Side-chain replacements in an antibody Fv against a DUF4176 protein

The target is a DUF4176 domain-containing protein from Erysipelotrichales: MLKEGTMVYFLMNGYVMSGQIMNVEGNEKEYTFSIEGYSGCEGPHVIYSNQIHYTVFLSQQEAEKYKDNPQMYLAAYC

The starting Fv, numbered sequentially along each chain, is: VH: QVQLQQPGSELVRPGASVKLSCKASGYNFKNTYMHWVKQRPGQGLEWIGNILYFDGETNYNEKFKRKATLTVDTSSNTAYMELSSLTSEDSAVYFCTVDGLEYWGQGTSVTVSS VL: DVVMTQTPLSLPVSLGDQASISCRSSQSLLFIPGINLLHWYLQKPGQSPKLLIYKASNRHSGVPDRFSGSGSGTDFTLKISRVEAEDLGVYFCSQGLQKPVTFGGGTKLEIK

In silico complex, binder last:
């Protein structure tokens, strides 16, 4: 379970972006959080823990692997 | 607390243009899309498009691509939508909304009248 | 464009009744397992839409627990267990999965 203030990484417009997580709610198995300063087309600013390693990444290097894969972009669905 | 301030109304003539503003406060806009939504009286909601504050990149509903132009002024946290070549079909309330359409302005009522 | 079809168009109720509103999409709204990008809004006369339910089943902050959302894929439902006067207005569903964002035509919840 990620702690509040943890830096996460995501892809937007071909760039790796980053932000600190906040509003962590839930348990070790299933939790949600927000990324400071992020919003997109998919509704409220809530990220699900099952998006970790999919559209939200724990390092810049991890996110960079997927620059050419639109399915791994956090904002790609607008 | 997020606030989106829009002017209440605009009265404009057919064929003219109007530039609508949406001043945002209480929100970190670095990675934020500002969206614009049209509502004609007695009709549903239509998404016009959005703009990313970070780099000004826009996404438009094809229906509005030749009607609307979205811009931002990051120094004032103000988003703009310009509507061109106005007709009676453009008379509507226009909302700005952020955070995946979570927070909405109160809308600007645009009346196109000769 | 993803077509969002709401039924009914008008839903007359008495205060205290249960209300149920259907939203159907022309394409699946499943983003990743367990997450559907379907949202519900209430618009009262002269006001902007207010978010009620996001991602099919999650109540927005301050929304009473008499509101619930369910469904997945293409079929979604908003339920109000005991309608109160403050619940009257027009309800819209929306999808945020594919550009353009599209909305249902609305359901007017009104007193019989």

All structures and binding effects described here are computed predictions, not measurements.

The first trial puts glutamate in place of light-chain Phe31. Set against the starting design, the variant has weaker predicted binding and is dropped. The phenylalanine only grazes target Glu42, Gln51 and Thr55, yet with glutamate the complex cannot be modelled reliably. A negative charge near target Glu42 may be unwelcome.

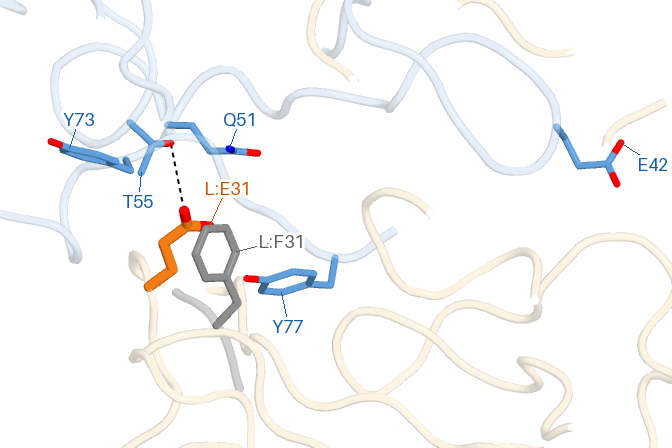
Glutamate (orange) in place of light-chain Phe31 (gray), with target Glu42, Gln51, Thr55, Tyr73 and Tyr77 in blue. Only one of the repeated predictions is pictured each time, with dashes for its possible hydrogen bonds; the discussion ignores those that don't recur across predictions.

With tryptophan in place of light-chain Lys99, the variant shows improved predicted binding and becomes the working design. The lysine rested against target Cys78, whereas the tryptophan brushes target Ala75 and Ala76, and the Fv shifts on the target. Heavy-chain Asn31 now meets target Met12, heavy-chain Phe54 meets target Tyr15, and heavy-chain Asp99 hydrogen-bonds to the backbone of target Gly40. In exchange, heavy-chain Asn28 leaves target Gly37, and heavy-chain Asn31 loses its backbone bonds to target Gly37 and Ser39. The gain may owe more to this rearrangement than to the ring's own contacts.

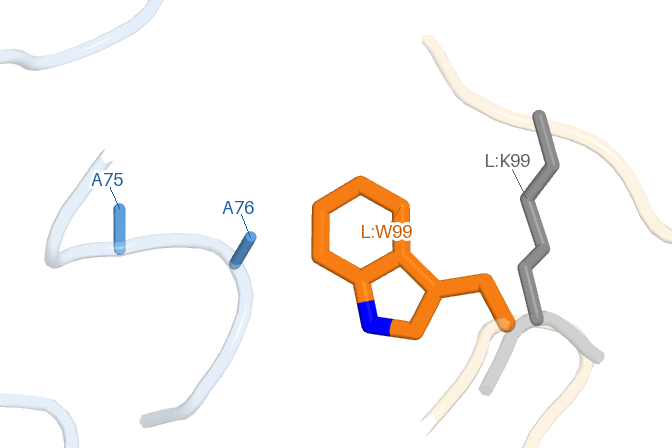
Tryptophan in place of light-chain Lys99 beside target Ala75 and Ala76, with the old binder laid onto the new pose.

With isoleucine in place of light-chain Phe31, predicted binding is severely impaired, so phenylalanine stays. In the working design, its ring now lies against target Gln51, Tyr54 and Tyr77, while the variant has no dependable binding arrangement. Isoleucine is also hydrophobic, but its branched shape probably cannot stand in for a flat ring among these tyrosines.

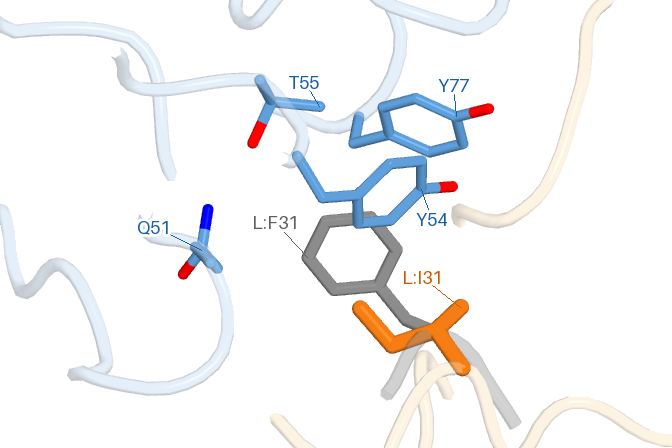
Isoleucine in place of light-chain Phe31, laid onto the earlier pose, with target Gln51, Tyr54, Thr55 and Tyr77.

If you put leucine in place of light-chain Phe31, predicted binding falls sharply, and the replacement is discarded. The fit against target Gln51, Tyr54 and Tyr77 again gives way to an uncertain complex. Moving the branch farther from the backbone does not help, suggesting that the site needs the ring's size or aromatic face.

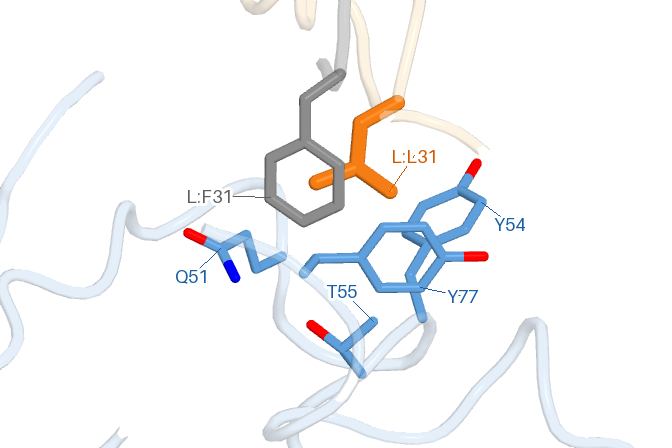
Leucine in place of light-chain Phe31, with target Gln51, Tyr54, Thr55 and Tyr77.

Lysine in place of light-chain Tyr54 is predicted to bind worse than the working design and is not kept. This framework tyrosine covers target Glu42, Gly43 and Pro44. Lysine could in principle pair with the glutamate, but the variant cannot be placed with confidence. A flexible, charged chain is probably a poor substitute for a ring lying against glycine and proline.

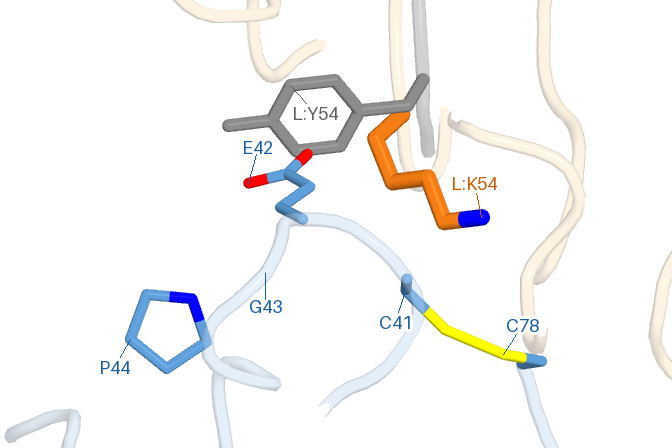
Lysine in place of light-chain Tyr54, with target Cys41, Glu42, Gly43, Pro44 and Cys78.

Threonine in place of heavy-chain Tyr27 is set against the working design, and its predicted binding is about the same, so tyrosine remains. The tyrosine hydrogen-bonds to target Ser39, while threonine makes no lasting contact. Heavy-chain Asn31 gains a bond to the backbone of target Gly37, heavy-chain Phe54 moves from target Tyr15 to Met17, and heavy-chain Asp99 trades bonds to target Gly40 and Cys41 for contact with target Ser39. These gains and losses may roughly cancel.

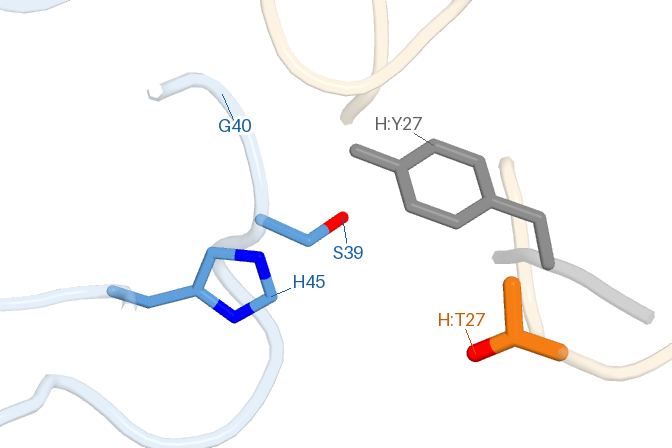
Threonine in place of heavy-chain Tyr27, with target Ser39, Gly40 and His45.

The variant with isoleucine in place of light-chain Tyr54 shows greatly reduced predicted binding and is set aside. Without the ring over target Glu42, Gly43 and Pro44, no trustworthy complex emerges. Since both a charged and an aliphatic side chain fall short here, the broad face of tyrosine is likely what matters.

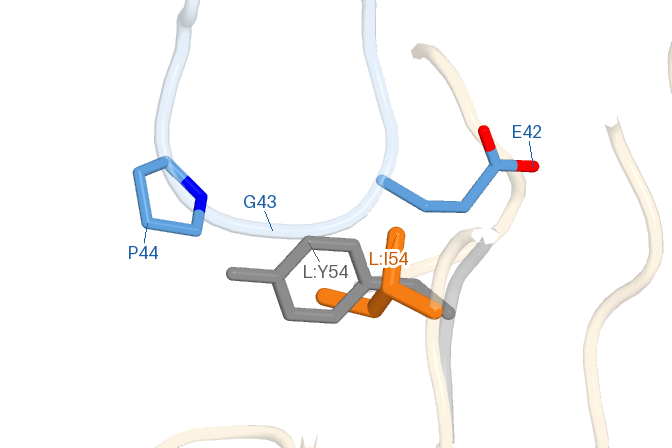
Isoleucine in place of light-chain Tyr54, laid onto the earlier pose, with target Glu42, Gly43 and Pro44.

With phenylalanine in place of heavy-chain Asn31, in CDR-H1, predicted binding improves, and the replacement joins the working design. The asparagine leaned only on target Met12. The ring keeps that contact and reaches target Phe10, Met17, Gly37 and Tyr38, while heavy-chain Phe54 also picks up target Met17. Methionines and aromatic residues make good neighbours for a nonpolar ring, which plausibly outweighs the hydrogen bonds that heavy-chain Asp99 loses to target Gly40 and Cys41.

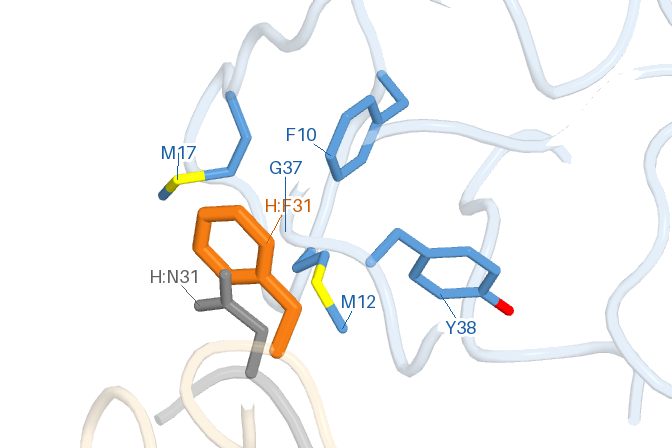
Phenylalanine in place of heavy-chain Asn31, with target Phe10, Met12, Met17, Gly37 and Tyr38.

If you put tyrosine in place of heavy-chain Glu102, in CDR-H3, predicted binding stays about level, and the working design is unchanged. The glutamate sits against target Glu42, which the tyrosine only skims, and a backbone hydrogen bond appears between light-chain Gly96 and target Cys78. Removing one of two neighbouring acids might be expected to help, but any repulsion here seems to cost little.

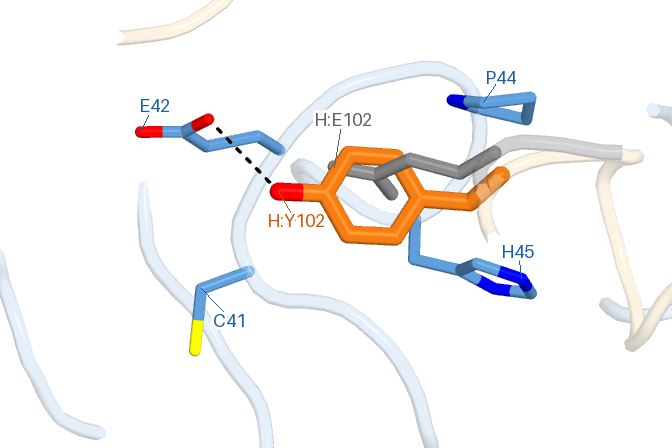
Tyrosine in place of heavy-chain Glu102, with target Cys41, Glu42, Pro44 and His45.

Serine in place of light-chain Ile32 gives far worse predicted binding than the working design and is rejected. The isoleucine nestles among target Tyr48, Asn50, Gln51 and Tyr54, whereas serine scarcely reaches target Asn50. Heavy-chain Asp99 also loses target His45, although light-chain Gly96 gains a backbone bond to target Cys78. The small polar side chain probably leaves too much of this tyrosine-lined surface uncovered.

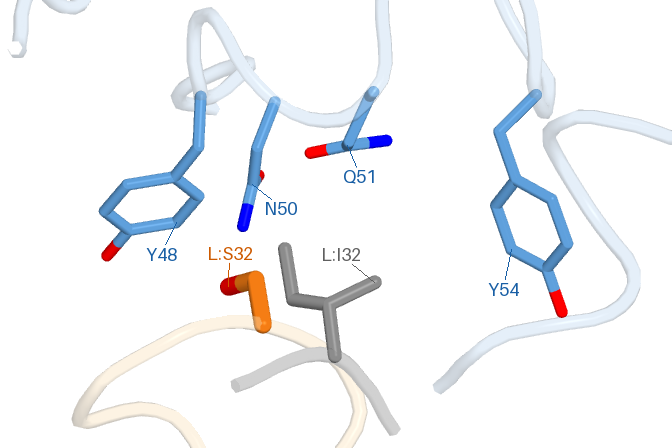
Serine in place of light-chain Ile32, with target Tyr48, Asn50, Gln51 and Tyr54.

Glycine in place of heavy-chain Phe31, compared with the working design, has inferior predicted binding, so the ring is retained. Its broad contact with the target's methionine and aromatic patch dwindles to faint touches on target Met12, Tyr38, Ser39 and Gly40. Heavy-chain Phe54 and Asp99 also lose packing against target Met17 and His45, respectively. This supports the idea that filling the patch is valuable.

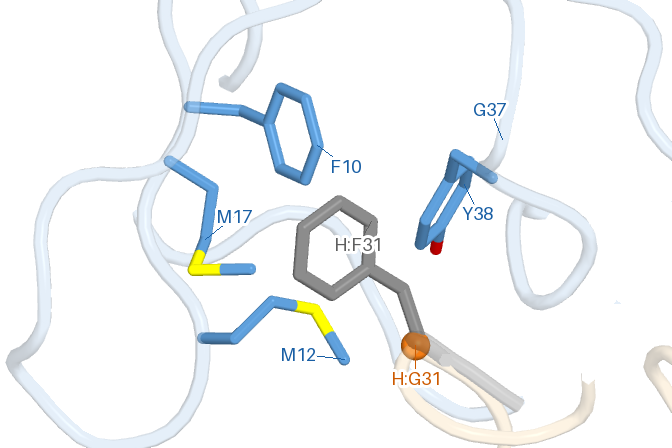
Glycine in place of heavy-chain Phe31, with target Phe10, Met12, Met17, Gly37 and Tyr38.

The variant with aspartate in place of light-chain Lys55, in CDR-L2, shows much weaker predicted binding and is dropped. The lysine makes only glancing contact with target Pro44, Val46 and Tyr48, and the variant's position on the target is uncertain. Those contacts do not explain so large a loss, though reversing the charge near a loop carrying target Glu42 may contribute.

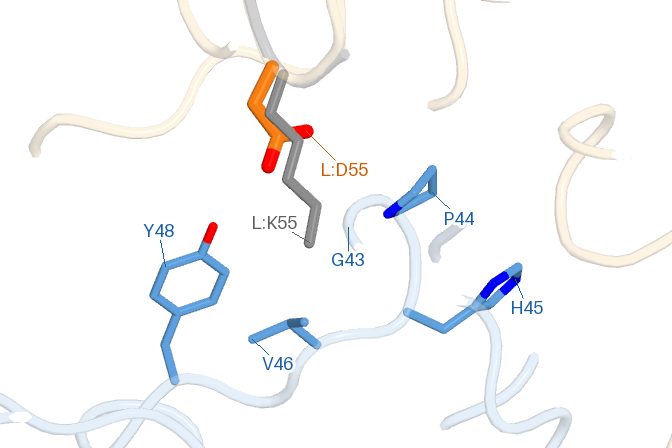
Aspartate in place of light-chain Lys55, laid onto the earlier pose, with target Gly43, Pro44, His45, Val46 and Tyr48.

With tryptophan in place of heavy-chain Phe31, predicted binding is impaired, and phenylalanine stays. The larger ring holds on to target Met12 and Met17 but gives up target Phe10, Gly37 and Tyr38. A new backbone bond between light-chain Gly96 and target Cys78 does not make up the difference. Tryptophan may be too bulky to settle where phenylalanine does.

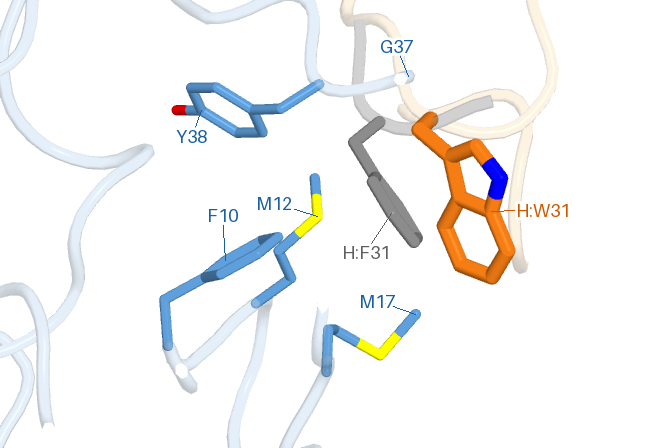
Tryptophan in place of heavy-chain Phe31, with target Phe10, Met12, Met17, Gly37 and Tyr38.

If you put leucine in place of heavy-chain Asp55, in CDR-H2, predicted binding rises sharply, and the replacement is carried forward. The aspartate hydrogen-bonded to target Asn13, while leucine lies against target Tyr15 and Met17. Heavy-chain Tyr33 gains a hydrogen bond to the backbone of target Asn13 and heavy-chain Glu57 gains one to target Tyr15, as heavy-chain Asp99 loses its bond to target His45. Leucine probably suits this largely nonpolar surface because it covers it without the cost of stripping water from a charge.

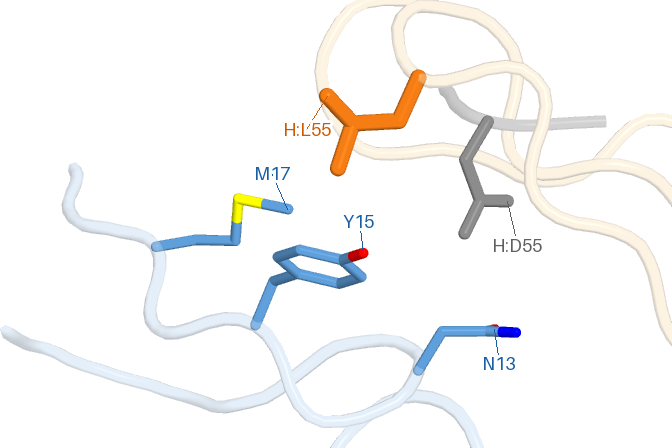
Leucine in place of heavy-chain Asp55, with target Asn13, Tyr15 and Met17.

Tyrosine in place of light-chain Phe31 is predicted to bind worse than the working design and is not adopted. It keeps the phenylalanine's contacts with target Gln51 and Tyr54, adds target Thr55 and Tyr77, and hydrogen-bonds to target Gln51 and Thr55. The richer contacts do not account for the loss. Perhaps burying the hydroxyl costs more than its bonds repay.

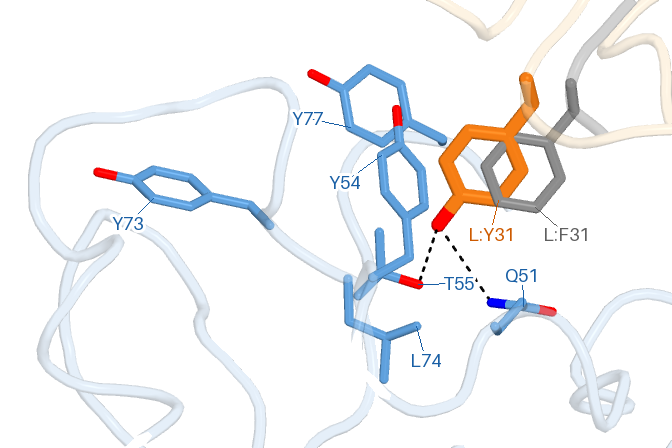
Tyrosine in place of light-chain Phe31, with target Gln51, Tyr54, Thr55, Tyr73, Leu74 and Tyr77.

Valine in place of heavy-chain Tyr33 is set against the working design, and its predicted binding is superior, so it is kept. The tyrosine pressed against target Met12 and Asn13 and hydrogen-bonded to the latter, whereas valine hardly meets target Met12. Nearby, heavy-chain Phe29 comes to rest on target Gly37, Ser39 and Gly40, while heavy-chain Tyr27 loses its packing against target Ser39. The benefit is probably indirect, with the smaller side chain letting CDR-H1 reseat itself.

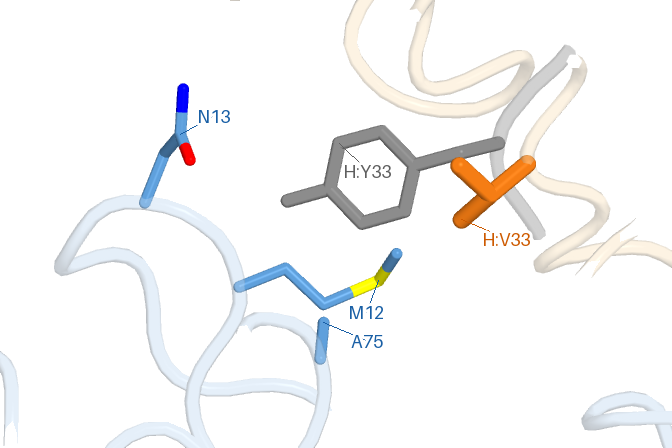
Valine in place of heavy-chain Tyr33, with target Met12, Asn13 and Ala75.

The best design overall carries light-chain Trp99 and heavy-chain Phe31, Val33 and Leu55. It is predicted to bind far better than the starting design, with a confidently modelled interface. Its sequence is: VH: QVQLQQPGSELVRPGASVKLSCKASGYNFKFTVMHWVKQRPGQGLEWIGNILYFLGETNYNEKFKRKATLTVDTSSNTAYMELSSLTSEDSAVYFCTVDGLEYWGQGTSVTVSS VL: DVVMTQTPLSLPVSLGDQASISCRSSQSLLFIPGINLLHWYLQKPGQSPKLLIYKASNRHSGVPDRFSGSGSGTDFTLKISRVEAEDLGVYFCSQGLQWPVTFGGGTKLEIK

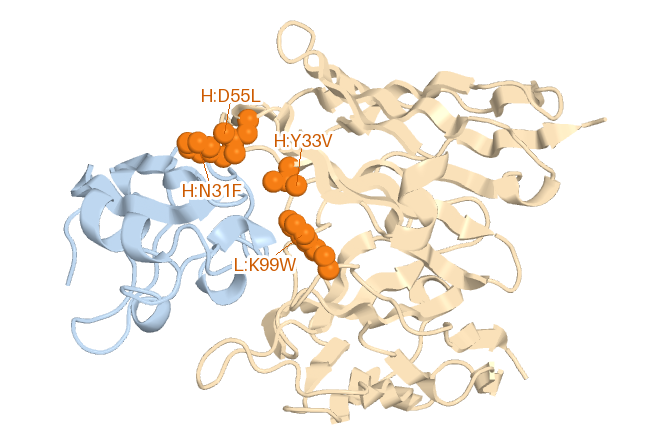
The whole final complex, with the target in pale blue, the binder in pale orange and the side chains that differ from the start as orange spheres.

Against this target, the predictions favor well-fitted nonpolar side chains over the patch formed by target Phe10, Met12, Tyr15, Met17 and Tyr38. That means phenylalanine at heavy-chain position 31, in preference to asparagine, glycine or tryptophan, and leucine over aspartate at heavy-chain position 55. They also favor valine at heavy-chain position 33 and tryptophan at light-chain position 99, apparently for how the surrounding interface settles.

On the light chain, the predictions favor keeping Phe31 and Ile32 against the surface around target Gln51 and Tyr54, along with the framework tyrosine at position 54 and the lysine at position 55 beside target Pro44. They weigh against aliphatic, acidic or hydroxyl-bearing substitutes for light-chain Phe31, a small polar residue at light-chain position 32, loss of the framework ring, and an acid at light-chain position 55. Heavy-chain positions 27 and 102 each tolerate the one replacement tried. Overall, the predictions favor a close match in shape and nonpolar character more consistently than they favor added hydrogen bonds.